The target was a PTS EIIB type-3 domain-containing protein from Bacillota, of a family involved in bacterial sugar uptake. The site lay along its C-terminal helix and neighbouring loops, and the binder was a nanobody.

Target sequence: MNILLVCAAGMSTSILVSKMKKSLEPDQQDWVIEAHPIGELSDYINNFDVVLLGPQVSHKLKGVEKEYGSYGKPIAVINSLHYGMGNGKKVVEFAIELVHKNNL

Starting nanobody: QVQLVESGGGLVQPGGSLRLSCAASGFTFSMSPMTWVRQAPGKGPEWIAVIYLSGDTRRTDSTKGRFTISRDNAKNTLYLQMTSLKPEDTALYYCAKLGYGGGKRHILYRGPGTQVTVSS

The two are predicted to dock like this:
């Protein structure tokens, strides 16, 4: 599964990506987790299965859904507590639930 | 290694009830979306229900609410409660661990299944 994190900027996103990768099970080690600026979303969205917005860009959720909703990828905002604490496991759990619910 | 072992099938009369169980091992059960699938002779597989990490569920309209999926993460066990059984419910029922790839949900692992036969 390929997970795209979208944020405005920052080292906190790189730390979160690292912690998400560390939480992966042995059969998930081939998963791709990357963070990219929101302005580059059109360049990357086709390579990913789920789009997770950082809380700093949460106000852009509806605009992103309107522009990219036709791509069929679930788009959602990361829980601010999990994002702020760098709880990589909780963010991975969120991504798993999103893709499985969205493809029913 | 991943194992899924179903039980609780058998011969039942129309209108009867059964509870199917699926014992899981070899993976983190609580981190996996799980599903029940049935396959009647000469037919393709039919998705019955899915249960997510949160415990939320979805089910096929074709069973008209007669089947309920549930899970017990402490026992690594998935359940299917079946009620008001009909002859058309006759099938091999198997549980499966779901994965996601290529933009869609797919079965990663399945059990051998348990036979349910509804006949008078």
């Amino acid at each position: 599964m390929n997970i795209l994190l979208v944020c405005a900027a920052g080292m906190s996103t790189s730390i979160l990506v690292s912690k998400m990768k560390k939480s992966l099970e042995p059969d998930q080690q081939d998963w791709v987790i990357e963070a990219h600026p929101i302005g580059e979303l059109s360049d990357y969205i086709n390579n990913f299965d789920v789009v997770l917005l950082g809380p700093q860009v949460s106000h852009k959720l509806k605009g992103v859904e309107k522009e990219y909703g036709s791509y069929g990828k679930p788009i959602a905002v990361i829980n601010s507590l999990h994002y702020g604490m760098g709880n990589g496991k909780k963010v991975v759990e969120f991504a798993i639930e999103l893709v499985h619910k969205n493809n029913l | 290694q991943v194992q899924l072992v179903e039980s609780g099938g058998g011969l039942v009369q129309p209108g009867g009830s059964l509870r199917l169980s699926c014992a899981a091992s070899g993976f983190t059960f609580s981190m996996s979306p799980m599903t029940w699938v049935r396959q009647a002779p000469g037919k393709g597989p039919e998705w019955i229900a899915v249960i997510y990490l949160s415990g939320d569920t979805r089910r096929t309209d074709s069973t008209k609410g007669r089947f309920t999926i549930s899970r017990d993460n402490a026992k690594n066990t998935l359940y299917l409660q079946m009620t008001s059984l009909k002859p058309e419910d006759t099938a091999l029922y198997y549980c499966a661990k779901l994965g996601y790839g290529g933009g869609k949900r797919h079965i990663l692992y399945r059990g051998p299944g348990t036979q349910v036969t509804v006949s008078s």

All structures and binding effects here were computed, and none of these nanobodies was made or assayed. Residues are numbered sequentially along each chain, not by an antibody scheme. Every substitution was in the binder and was compared with the parent sequence, the best design up to that round.

Round 1 tested p.Tyr52Phe in CDR2, where the tyrosine lay against target Glu97, His100, Lys101 and Leu104. Predicted affinity rose sharply, and the variant became the parent sequence. Phenylalanine kept those contacts, while binder Leu53 gained a backbone hydrogen bond to target Glu97 and binder Arg105 bonded to the backbone of target His100. Binder Tyr100 lost contact with target Asn103. Removing the hydroxyl may have let the ring settle without burying a polar group.

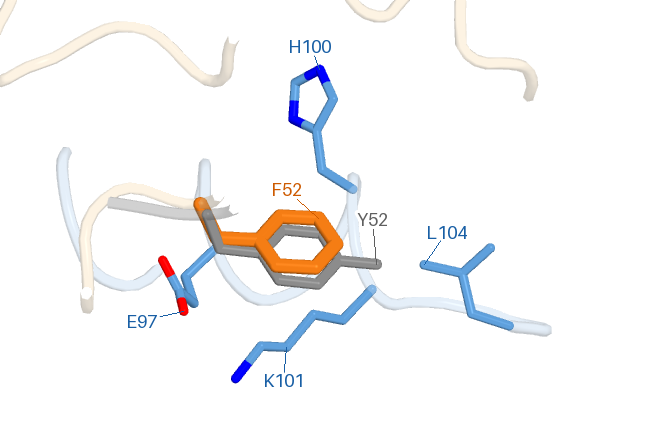
The p.Tyr52Phe substitution, with the old side chain gray, the new one orange, and target Glu97, His100, Lys101 and Leu104 blue. In every panel, a dashed line is a polar contact in that particular model; the description keeps to bonds found in a majority of the models.

In round 2, p.Met31Glu replaced a CDR1 methionine that rested on target Lys89 and Glu93. The variant scored far below the parent sequence and could not be placed reliably on the target. Lost nonpolar contact and repulsion from Glu93 probably outweighed any attraction to Lys89.

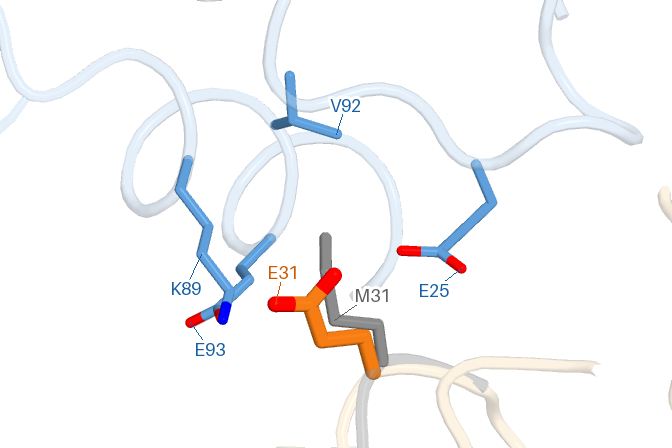
The p.Met31Glu variant laid onto the parent's pose, with target Glu25, Lys89, Val92 and Glu93.

Round 3 introduced p.Arg105Ile in CDR3. The arginine touched target His100 and Leu104 and hydrogen-bonded to the backbones of His100 and Asn102. Predicted binding was essentially unchanged, and arginine stayed. Isoleucine lay against target His100, Asn103 and Leu104, so nonpolar packing may have offset the lost hydrogen bonds.

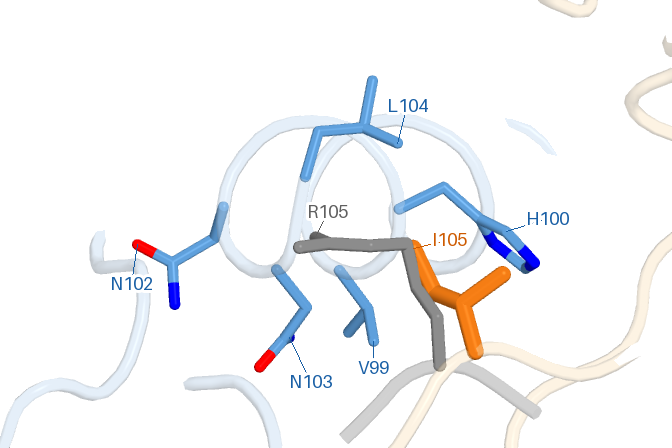
Binder p.Arg105Ile beside target Val99, His100, Asn102, Asn103 and Leu104.

In round 4, p.Asp56Ile changed a CDR2 aspartate that formed a salt bridge with target Lys101 while sitting near the like-charged Glu97. The substitution was expected to reduce affinity greatly. No dependable binding arrangement emerged, suggesting that the salt bridge was worth more than relief from the repulsion.

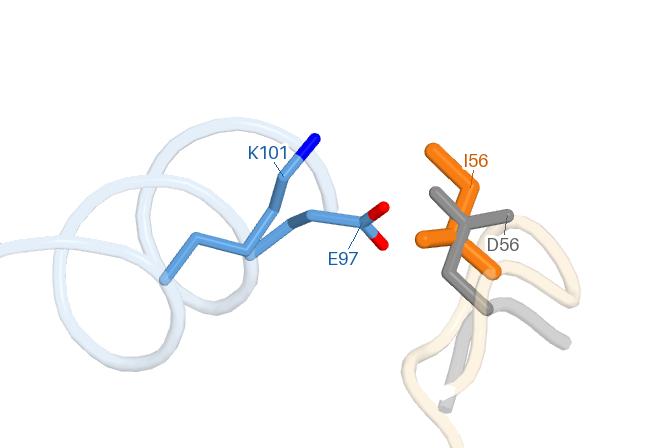
Binder p.Asp56Ile beside target Glu97 and Lys101.

Round 5 applied p.Phe52His to the ring seated among target Glu97, His100, Lys101 and Leu104. Predicted affinity fell steeply, and the nanobody's placement became uncertain. Histidine is aromatic but smaller and more polar, so this position probably needed a hydrophobic surface as well as a flat one.

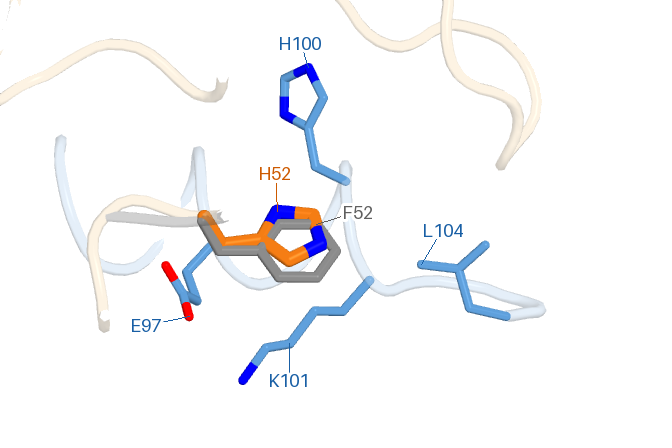
The p.Phe52His variant laid onto the parent's pose, with target Glu97, His100, Lys101 and Leu104.

Round 6 examined p.Tyr100Ile in CDR3, where the tyrosine contacted target Met1, Asp49 and Val99. This variant was predicted to bind far worse, and it yielded no trustworthy complex. A short, branched side chain presumably could not span the loop and helix residues that the ring had reached.

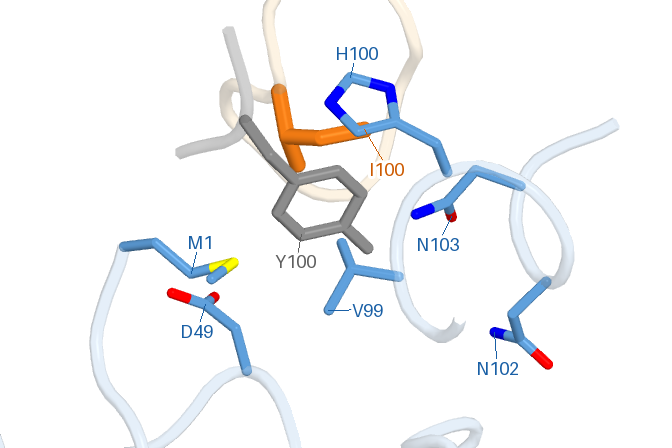
Binder p.Tyr100Ile with target residues including Met1, Asp49 and Val99.

In round 7, p.Gly99Trp replaced a CDR3 glycine whose backbone hydrogen-bonded to target His100. Predicted binding was strongly reduced. Tryptophan lost that bond and only grazed His100, perhaps because the loop needed glycine's small size or backbone freedom.

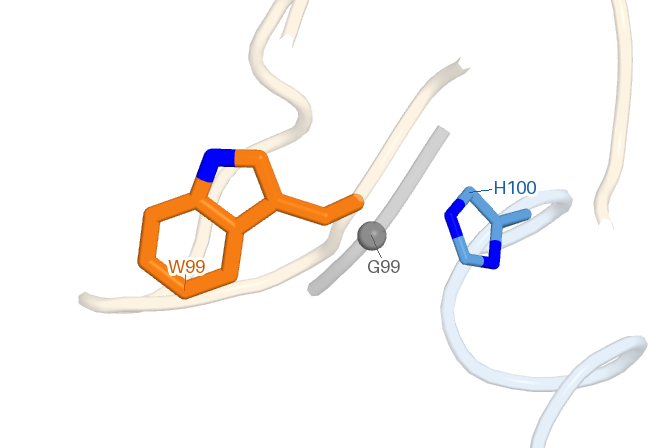
Binder p.Gly99Trp beside target His100.

Round 8 tested p.Phe52Met, again at the ring contacting target Glu97, His100, Lys101 and Leu104. It scored far below the parent sequence. Methionine reached Glu97 and His100 but lost Lys101 and Leu104. Hydrophobicity alone seemed insufficient without the breadth and rigidity of a phenyl ring.

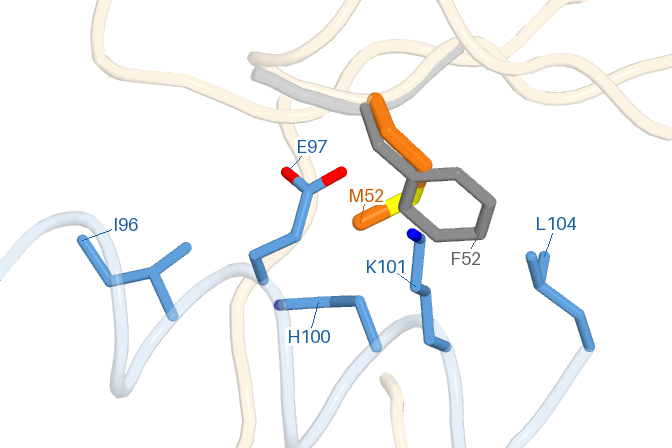
Binder p.Phe52Met among target Ile96, Glu97, His100, Lys101 and Leu104.

In round 9, p.Ser54Lys altered a CDR2 serine that hydrogen-bonded to target Glu97 through both backbone and side chain. A large fall in predicted affinity followed. Despite its complementary charge, lysine hardly met Glu97, and binder Phe52 lost contact with that residue too. Close hydrogen-bond geometry apparently mattered more than charge.

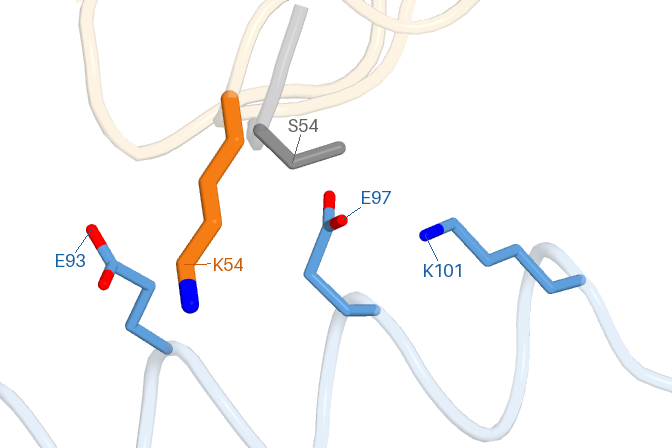
Binder p.Ser54Lys near target Glu93, Glu97 and Lys101.

Round 10 introduced p.Pro33Val in CDR1, where proline rested against target Ile96 and His100. Predicted binding was improved, and valine entered the parent sequence. It touched only His100, but binder Tyr100 now also met that histidine, and binder Tyr109 gained a hydrogen bond to target Asp27. The benefit may have come indirectly, through better seating of CDR3.

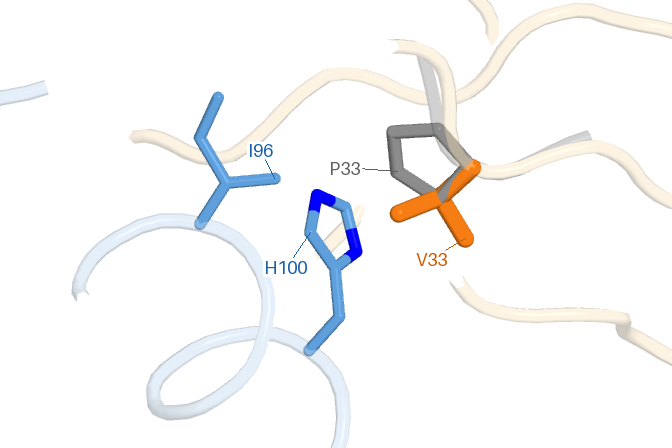
Binder p.Pro33Val beside target Ile96 and His100.

In round 11, p.Arg105Phe replaced the CDR3 arginine, which in this parent sequence leaned on target His100. The variant was predicted to bind much worse. Phenylalanine touched target His100, Asn103 and Leu104, as the tolerated isoleucine had, so its own contacts did not explain the drop. Binder Tyr100 did lose its contact with target His100, which may have contributed.

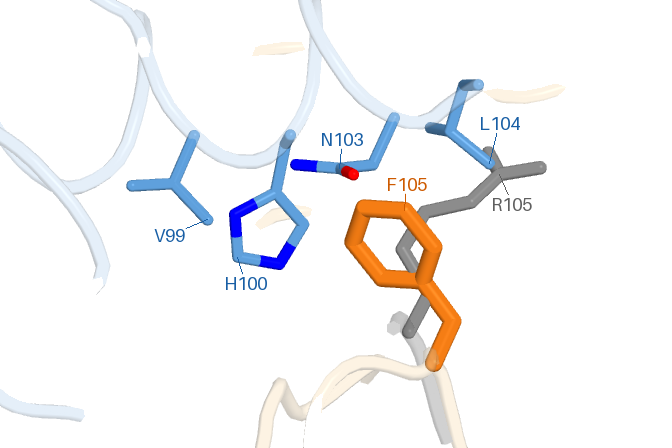
Binder p.Arg105Phe beside target Val99, His100, Asn103 and Leu104.

Round 12 tested p.Val33Ile at the valine touching target His100. Predicted affinity fell sharply. Isoleucine added contact with target Ile96, but binder Tyr100 lost target His100 and binder Tyr109 lost its bond to target Asp27. The extra carbon may have displaced CDR3, undoing the gains seen with valine.

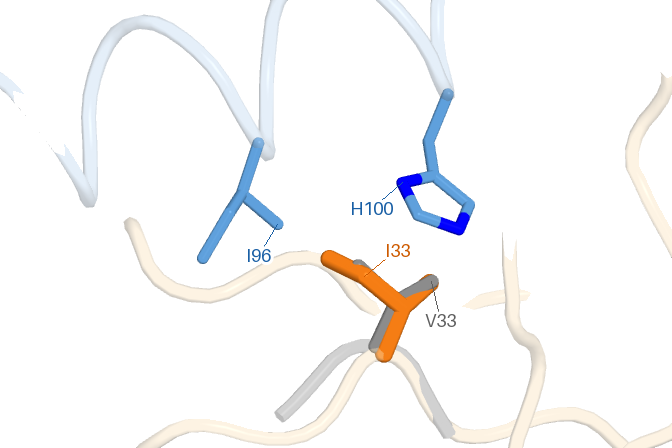
Binder p.Val33Ile beside target Ile96 and His100.

In round 13, p.Tyr100Asn replaced the tyrosine then spanning target Met1, Asp49, Val99 and His100. The result scored far below the parent sequence. Asparagine merely brushed Met1 and His100, and target Asp27 lost both its salt bridge with binder Lys97 and its hydrogen bond with binder Tyr109. As with isoleucine, a smaller side chain seemed unable to anchor the loop.

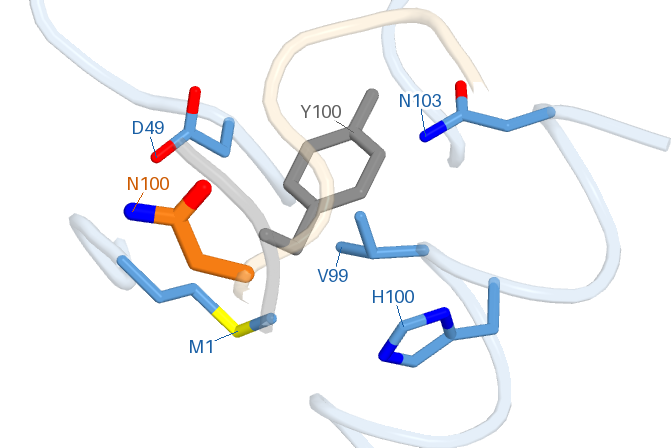
Binder p.Tyr100Asn among target Met1, Asp49, Val99, His100 and Asn103.

Round 14 examined p.Leu108Val in CDR3, where leucine made only glancing contact with target Asp27. The substitution was expected to enhance affinity and was carried forward. Valine settled against Asp27, binder Tyr109 traded its hydrogen bond there for packing, and the backbone of binder Gly103 bonded to target Asp49. The shorter side chain probably let the loop approach more closely.

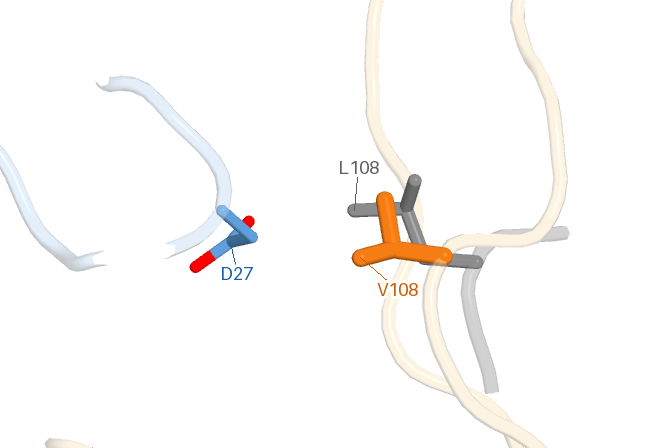
Binder p.Leu108Val beside target Asp27.

In round 15, p.Thr28Asp changed a CDR1 threonine that hydrogen-bonded to target Glu25 through backbone and side chain. Predicted binding stayed about the same, so threonine was retained. Aspartate kept the backbone bond and formed a salt bridge with target Lys89, but lost the side-chain bond and put a negative charge beside Glu25. These effects plausibly cancelled.

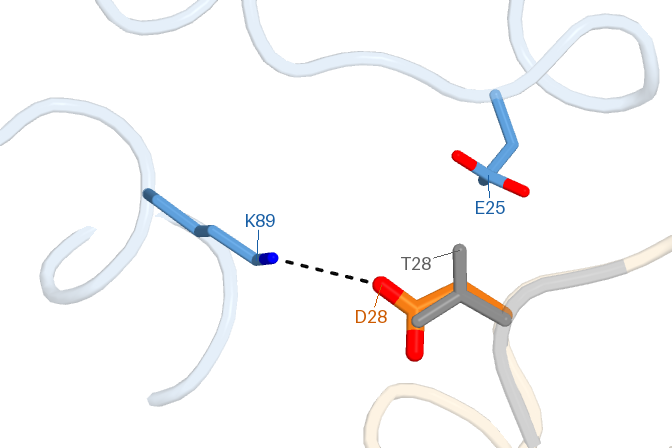
Binder p.Thr28Asp near target Glu25 and Lys89.

Round 16 applied p.Gly99Asn to the CDR3 glycine, by then only lightly touching target His100. Predicted binding was greatly reduced. Asparagine skimmed target Asp27 and His100, while binder Gly102 lost its backbone bond to target Asp49 and binder Val108 lost its packing against Asp27. Together with the tryptophan result, this suggested that the loop's shape depended on glycine.

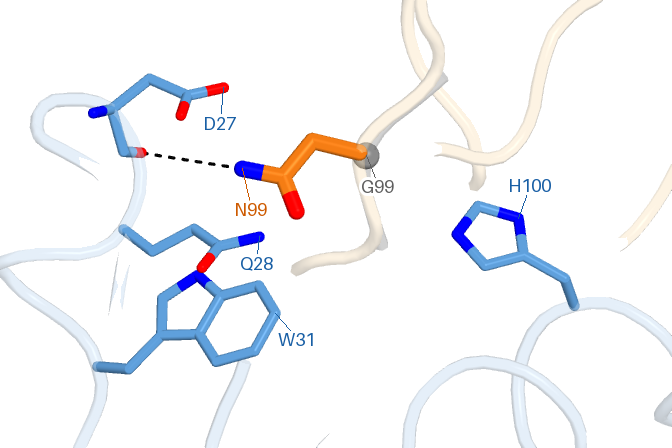
Binder p.Gly99Asn near target Asp27, Gln28, Trp31 and His100.

Round 17 tested p.Val33Ile in the parent sequence carrying Val108, with binder Val33 still against target His100. Predicted affinity again fell steeply. Isoleucine reached target Ile96 as before, but the backbone bonds from binder Gly102 and Gly103 to target Asp49 disappeared, as did that from binder Thr28 to target Glu25. In both backgrounds, extra bulk here appeared to cost contacts elsewhere.

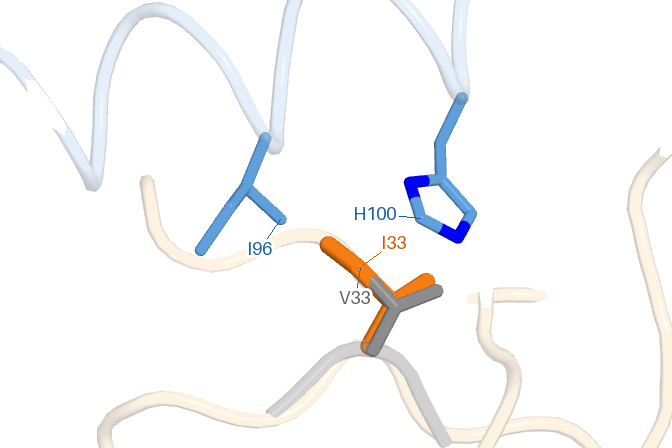
Binder p.Val33Ile in the Val108 background, beside target Ile96 and His100.

The best design overall was p.Pro33Val/p.Tyr52Phe/p.Leu108Val. It was predicted to bind far better than the starting nanobody, and its interface was modelled with confidence.

Final nanobody: QVQLVESGGGLVQPGGSLRLSCAASGFTFSMSVMTWVRQAPGKGPEWIAVIFLSGDTRRTDSTKGRFTISRDNAKNTLYLQMTSLKPEDTALYYCAKLGYGGGKRHIVYRGPGTQVTVSS

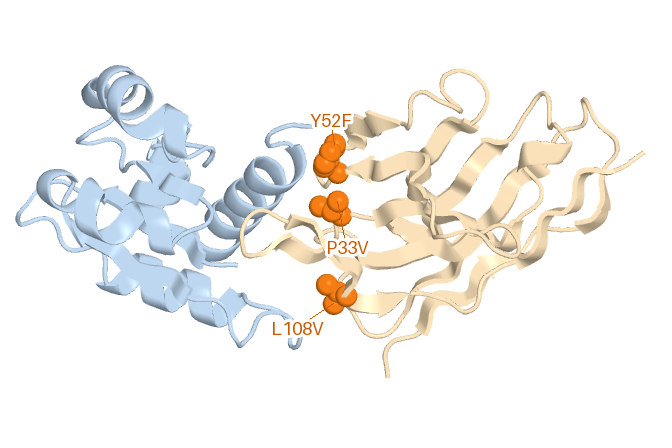
The final complex, with the target pale blue, the binder pale orange, and side chains differing from the start as orange spheres.

Along the target helix, the predictions favored a nonpolar aromatic ring at binder position 52, covering target Glu97, His100, Lys101 and Leu104. Around it they favored a small hydrogen-bonding serine at 54 for target Glu97, an aspartate at 56 for target Lys101, methionine at 31 across target Lys89 and Glu93, and a compact valine at 33 against target His100. In CDR3 they favored glycine at 99, a broad tyrosine at 100 reaching target Met1, Asp49, Val99 and His100, and a short valine at 108 beside target Asp27, with the loop backbone close enough to bond to Asp49.

Binder position 28 tolerated aspartate and position 105 tolerated isoleucine, neither with a predicted gain. The changes to avoid were a polar ring or flexible chain at 52, an acid at 31, lysine at 54, a hydrophobic replacement at 56, smaller residues at 100, phenylalanine at 105, and added bulk at 33 or 99.